Designing a minibinder for a Campylobacter C_GCAxxG_C_C family protein

A surface that mixes greasy side chains, charged groups and exposed backbone poses an awkward chemical problem. A binder has to cover the oily parts without stranding polar groups that would otherwise bond to water. Here the surface belongs to a C_GCAxxG_C_C family protein from Campylobacter, and the binder is a 67-residue helical miniprotein. Every structure and binding effect below is a computed prediction, with no laboratory measurement behind it.

Target sequence: MMSNEEIAQKFAEQNCAQMILARYAQHLGANEAQLMKLGFGLLGGMQEGSVCGAYLAAVLVLGLAYGDDKEKYNANLARFKEIYFKTQKSSICKEVLGHDLSKPDELEVIVQKGLFAKICPCAISDSMRALDQILEFNEN

Starting binder: SKPSSAERLREAFRRLIRVYADDSGSLEEMEEAYEEVKRLAEEQPDDVHAGFILDFAEPLLAAYKRQ

Backbone model:
Amino acid sequence: MMSNEEIAQKFAEQNCAQMILARYAQHLGANEAQLMKLGFGLLGGMQEGSVCGAYLAAVLVLGLAYGDDKEKYNANLARFKEIYFKTQKSSICKEVLGHDLSKPDELEVIVQKGLFAKICPCAISDSMRALDQILEFNEN
Amino acid sequence: SKPSSAERLREAFRRLIRVYADDSGSLEEMEEAYEEVKRLAEEQPDDVHAGFILDFAEPLLAAYKRQ
């Protein structure tokens, strides 16, 4: 599980969704460069404060792993939701942040209060923890 | 040609992280690196990624001071 410091280091080059996609790319036999392109626009709930990038990236990872088997995909998505929502109260960025990052005045408040750093690392870690368990993934 | 605003911000943040991780870094160097990140991020007040970077830079400085 990544520490807040490790997440900060990666954020210079990647957003939340890209970090999650990159973690599983090799394990899933996927092209990491293409996954980075797919994850590029998922930052900040697709920059609308909508579905959190950590949640969206997990949907994509499960699609890579199970997307050719509807029954297996659905079962593992349900398992992901069960694990993820034990610790996360919503998959919607503006609900979790309490502010709509698509509005400049509210984005300013989010940054002033440090809400990205207080909230997003937990969402990233919770998504990775659930995916690690489902995929039986070991970083080493 | 010269680096874009986004590229300058990413470079400043990478420098902050290097100072944070360097056993021989100083508080003065860490504070200078943070202020550069803050200055560059505030030049892009509507950019969500710049907001993320600045927001993550603050707790790195706080953690450095607690060591």

Each step mutates the baseline, the best design up to that point. The starting binder has no reliably modelled position on the target.

Step 1 makes R14→L + I53→V, in the binder's first and third helices, where neither residue has contacts we can trust. The pair is predicted to weaken binding and is dropped. The placement stays uncertain, so there is no structural explanation.

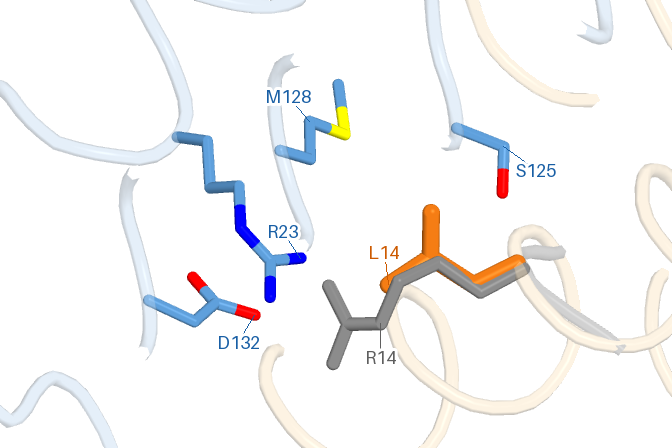
R14→L near target R23, S125, M128 and D132, with the old binder laid onto the new pose, the old side chain gray, the new one orange and target residues blue. In every panel, a dashed line is a polar contact in that particular model; a bond that most other predictions lack is treated as absent in the text.

Step 2 tries D55→A, removing a third-helix carboxylate with no established partner. Predicted affinity decreases, and D55 stays. This variant cannot be placed reliably either.

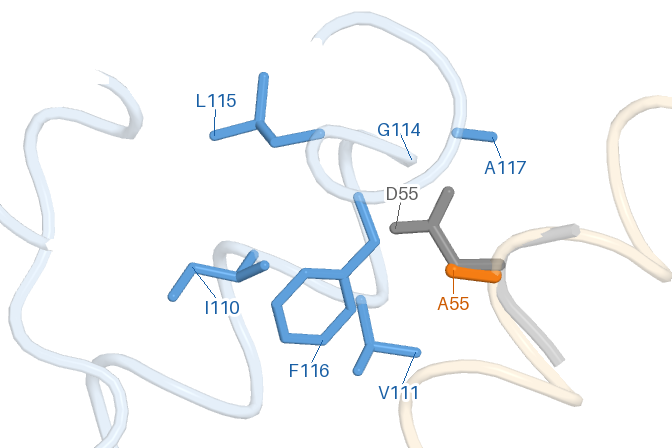
D55→A with target I110, V111 and G114 through A117.

Step 3 is F13→Y, adding a hydroxyl to a first-helix ring whose contacts are likewise unknown. It scores far above the baseline and is kept. The binder now has a credible position, with Y13 lying against target F11 and A12 and hydrogen bonding to the backbone of target A8. That bond, which phenylalanine's side chain cannot make, probably helps fix the orientation.

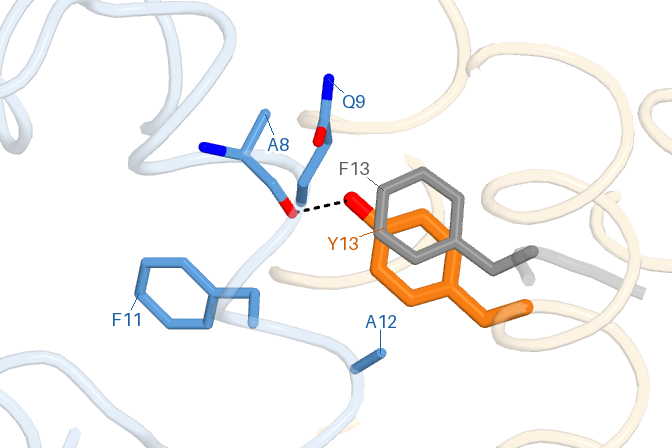
F13→Y with target A8, Q9, F11 and A12.

Step 4 makes G51→L in the third helix, where glycine only grazes target V111 and F116. The variant scores below the baseline and is discarded. Leucine reaches target L107 and V111, but binder Y13 loses target F11, binder D46 loses target P104, and binder R10 trades its backbone hydrogen bond for looser contacts. So much added bulk may shift the whole binder.

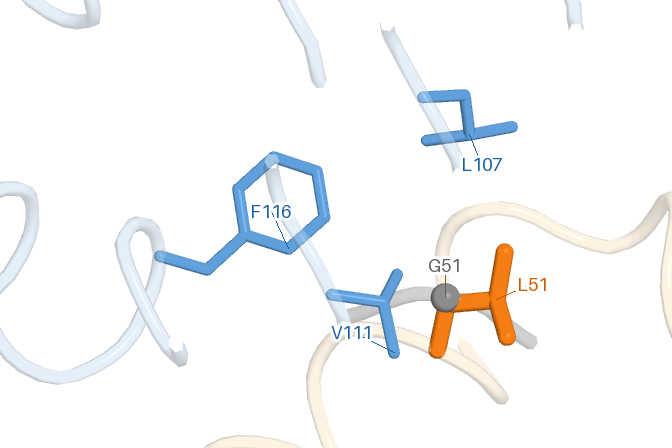
G51→L with target L107, V111 and F116.

In step 5, D46→Q neutralizes a loop residue resting on target P104. Predicted affinity is essentially unchanged, and the baseline stands. Glutamine only brushes target P104 and L107, while binder D55 loses its bond to target A117 and binder F56 leaves target F116. Removing the charge alone seems to offer little.

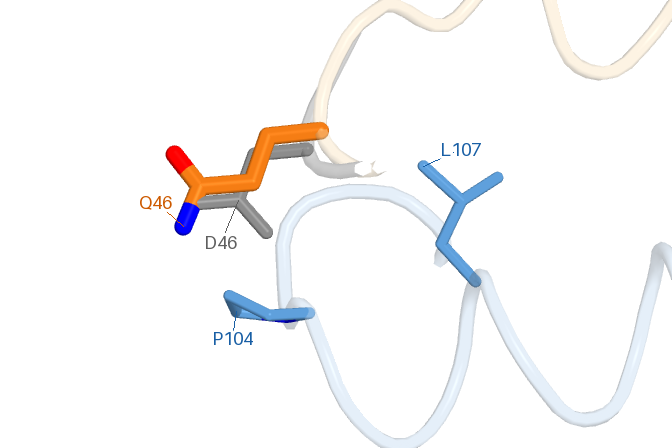
D46→Q with target P104 and L107.

Step 6 tests F52→T, replacing a third-helix ring nestled among target F11, L43, G44, F116 and C120. This is predicted to weaken binding severely, and the binder loses its defined position. Threonine is probably too short and polar for this hydrophobic pocket.

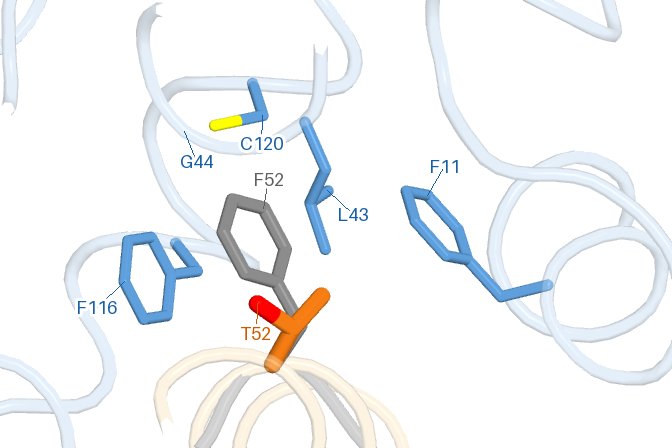
F52→T laid onto the earlier pose, with target F11, L43, G44, F116 and C120.

Step 7 combines F52→L + F56→P. Binder F52 occupies that pocket, and F56, a turn along, touches target I7, A8, F11, F116, A117 and P121. Predicted affinity falls sharply, and no dependable complex remains. Both rings are gone and proline tends to disrupt helices, so leucine cannot be judged separately.

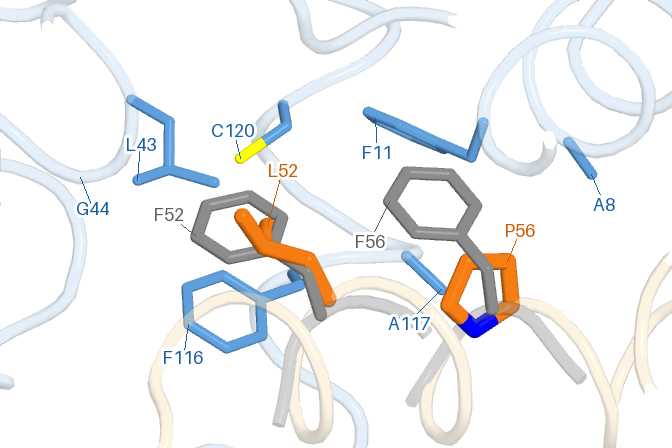
F52→L + F56→P with target A8, F11, L43, G44, F116, A117 and C120.

Step 8 brings I17→P + D47→N + V48→A. Binder I17 leans on target Q9, the loop residue D47 skims target L107, and V48 meets target L43 and L101. The trio scores far below the baseline, with no clear placement. Proline in the first helix and lost hydrophobic bulk at 48 are both plausible causes.

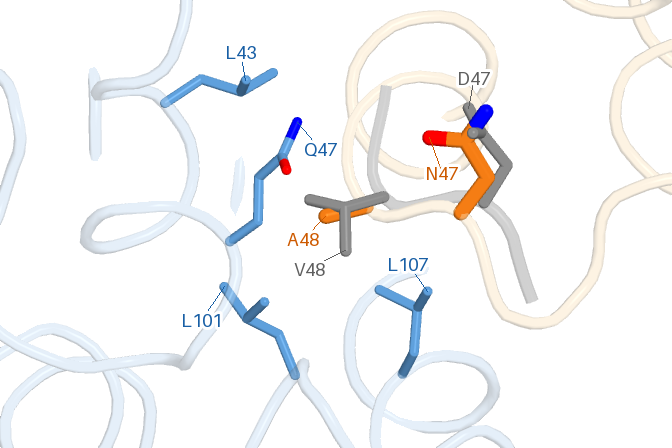
D47→N + V48→A with target L43, Q47, L101 and L107.

Step 9 makes F56→I, changing the ring that stretches from target I7 and F11 across to F116 and P121. A large drop in affinity is predicted, so F56 stays. Isoleucine reaches only target A8 and A117, while binder R10 loses its bond to target A12 and binder F52 leaves target G44. Hydrophobicity alone looks insufficient, and the ring's breadth probably matters.

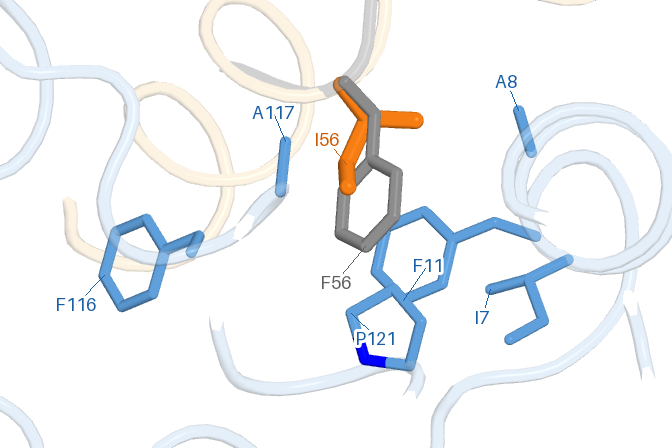
F56→I with target I7, A8, F11, F116, A117 and P121.

Step 10 pairs I17→V + F52→M, at the residue beside target Q9 and the one in the pocket. The result scores about level with the baseline and is not adopted. Valine retains target Q9, and methionine holds target F11, L43 and F116, though not G44 or C120. Small gains for binder R14 and H49 accompany losses for D55. A long, flexible hydrophobe can apparently stand in for the ring at 52.

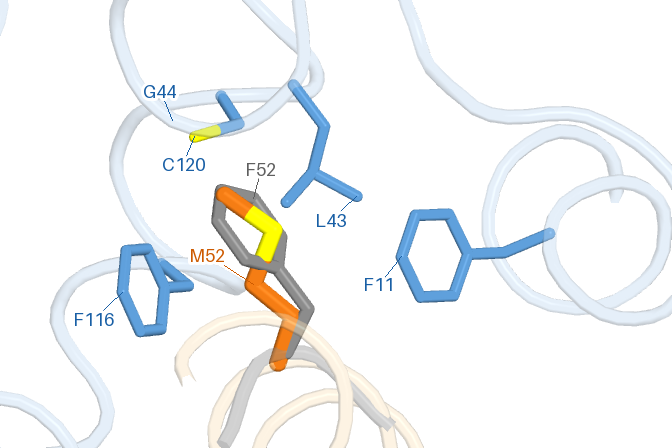
F52→M with target F11, L43, G44, F116 and C120.

Step 11 is Y13→M + R14→K + D55→L. Binder Y13 bonds to target A8, R14 forms a salt bridge with target E13, and D55 bonds to the backbone of target L115, F116 and A117. Together the mutations are predicted to weaken binding greatly, and the placement becomes uncertain. Lysine keeps the charge, but methionine and leucine cannot replace those backbone bonds, which is the likelier problem.

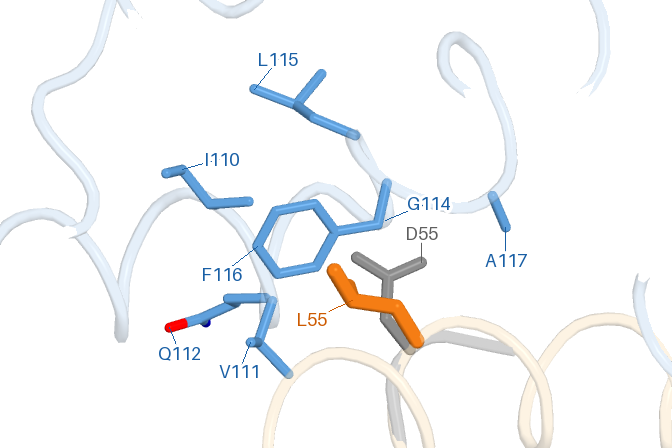
D55→L laid onto the earlier pose, with target I110 through Q112 and G114 through A117.

Step 12 applies R10→L + R14→E to the first-helix arginines, which engage the backbone of target A12 and the side chain of target E13, respectively. Predicted affinity plunges, leaving no trustworthy complex. Leucine's side chain cannot hydrogen bond and glutamate would repel target E13, so either could contribute.

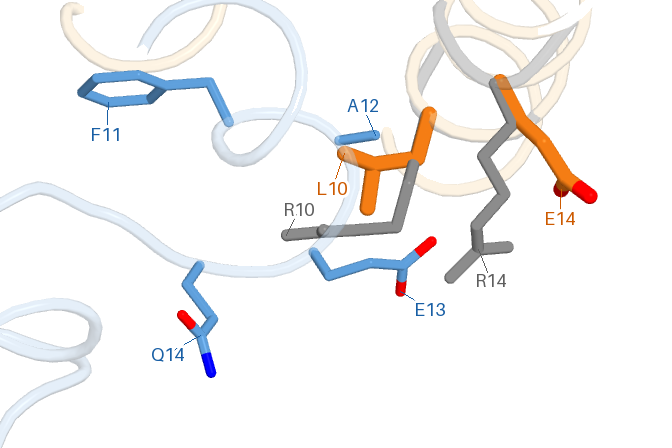
R10→L + R14→E laid onto the earlier pose, with target F11, A12, E13 and Q14.

Step 13 makes I17→V + D46→M, at the residues touching target Q9 and P104. Predicted affinity increases, and both are carried forward. Each keeps its partner, binder R14 settles against target E13, and binder L60 reaches target E5, although D55 loses target A117 and F56 loses target F116. Methionine may suit proline's nonpolar ring better than the polar aspartate or glutamine, but neither mutation is tested alone.

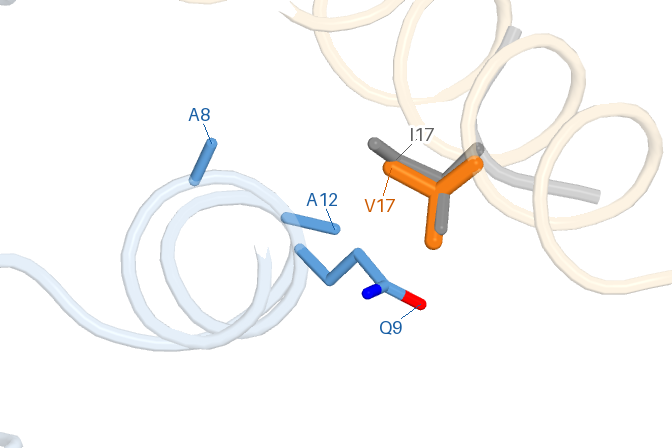
I17→V with target A8, Q9 and A12.

Step 14 tries R10→A + V17→I. In this baseline, R10 bonds to the backbone of target F11 and A12, and V17 rests on target Q9. The pair scores below the baseline and is set aside. Isoleucine still meets Q9, but alanine has no lasting contact and binder R14 fits less closely against target E13. Losing arginine's bonds is the more apparent cost.

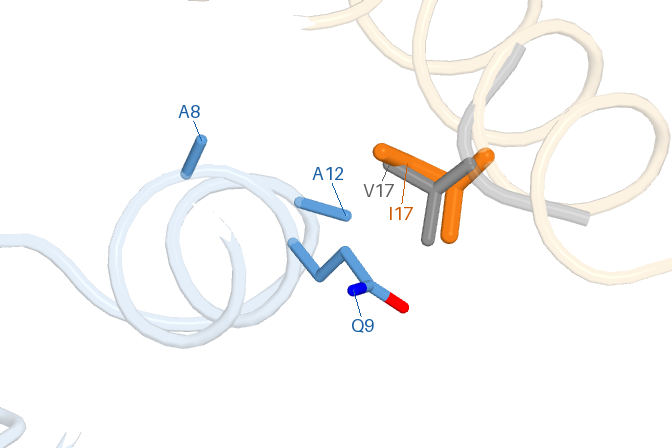
V17→I with target A8, Q9 and A12.

Step 15 combines R14→D + F56→I + A63→I. Binder R14 pairs with target E13, F56 covers target A8, F11, A117 and P121, and A63 touches target E5. Binding is predicted to be far weaker, with no settled placement. F56→I was costly alone and aspartate would face a like charge, so little can be concluded about position 63.

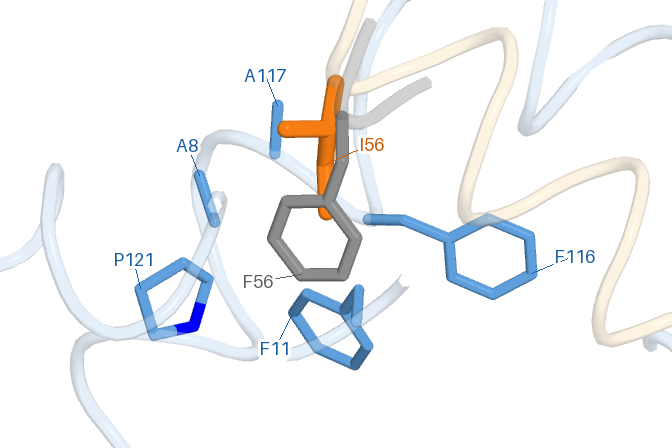
F56→I with target A8, F11, F116, A117 and P121.

Step 16 makes G51→A + F52→M + P59→F along the third helix. Binder G51 is just within reach of target V111 and F116, F52 fills the pocket, and P59 grazes target A117. The set is predicted to strengthen binding and becomes the baseline. Alanine meets target L107, methionine holds target F11, L43 and F116, and F59 spreads over target N4, E5, A8 and A117. Binder D55 and F56 regain target A117 and F116, respectively, and V48 adds target Q47, while A63 leaves target E5. The new ring and a helix relieved of glycine and proline may both help, but the credit cannot be divided.

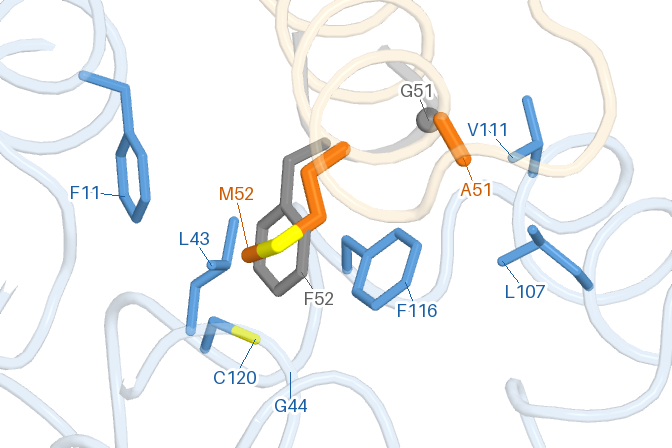
G51→A + F52→M with target F11, L43, G44, L107, V111, F116 and C120.

Step 17 tests A21→N, at a first-helix residue that scarcely reaches target Q9. Predicted affinity holds about steady, so alanine stays. Asparagine does hydrogen bond to Q9, but at an interface edge such a bond may merely replace bonds to water.

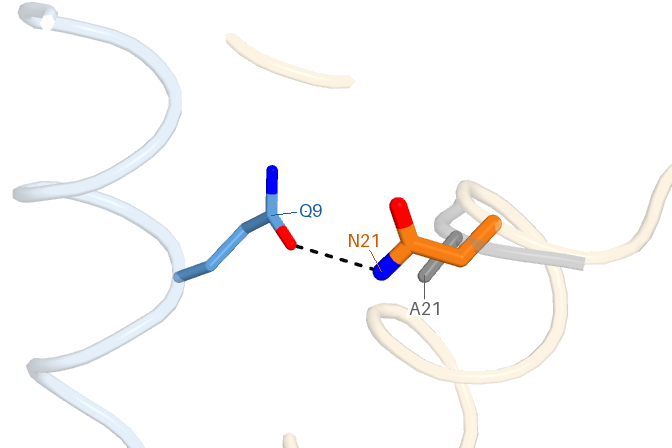
A21→N with target Q9.

Step 18 makes R10→L + M46→G, where arginine bonds to the backbone of target A12 and methionine rests on target P104. The variant scores far below the baseline and is rejected. Leucine touches A12 without the bond, and glycine only skims target L107. Binder R14 loosens against target E13, and F56 loses target F116 and P121, suggesting that the interface suffers well beyond the mutated sites.

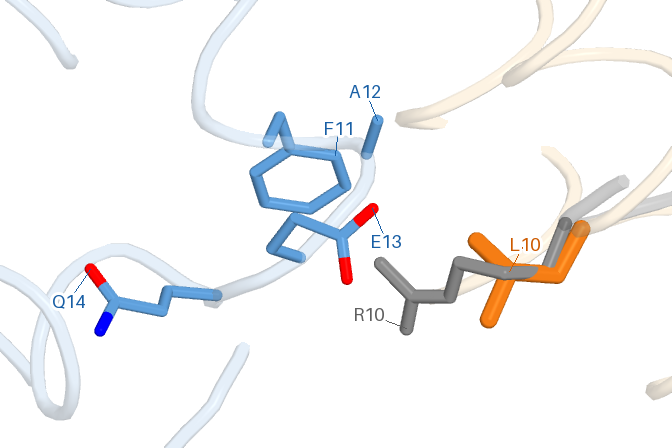
R10→L with target F11, A12, E13 and Q14.

The best design comes from step 16 and carries F13→Y + I17→V + D46→M + G51→A + F52→M + P59→F. It scores far above the start and has a confidently modelled interface.

Final binder: SKPSSAERLREAYRRLVRVYADDSGSLEEMEEAYEEVKRLAEEQPMDVHAAMILDFAEFLLAAYKRQ

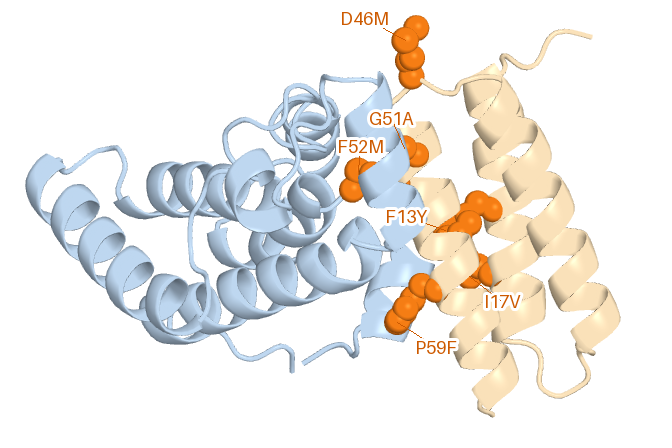
The final complex, with the target pale blue, the binder pale orange and the side chains that differ from the start as orange spheres.

The predictions favor a hydrophobic core on the binder's third helix. Position 56 wants a broad aromatic ring over target F11, F116 and P121, and position 52 wants phenylalanine or methionine against target F11, L43 and F116. With less certainty, because they arrived alongside other mutations, the models also favor phenylalanine at 59, alanine at 51, valine at 17 and methionine at 46.

Around that core, they favor polar groups with specific partners. Tyrosine at 13, the clearest single gain, bonds to the backbone of target A8. Aspartate at 55 engages the backbone of target L115 through A117, and arginines at 10 and 14 meet the backbone of target A12 and the charge of target E13. The predictions argue against shrinking 56, threonine at 52 and leucine at 51. Combined mutations also caution against acids at 14, new prolines in the helices, and trading backbone-bonding side chains for greasy ones.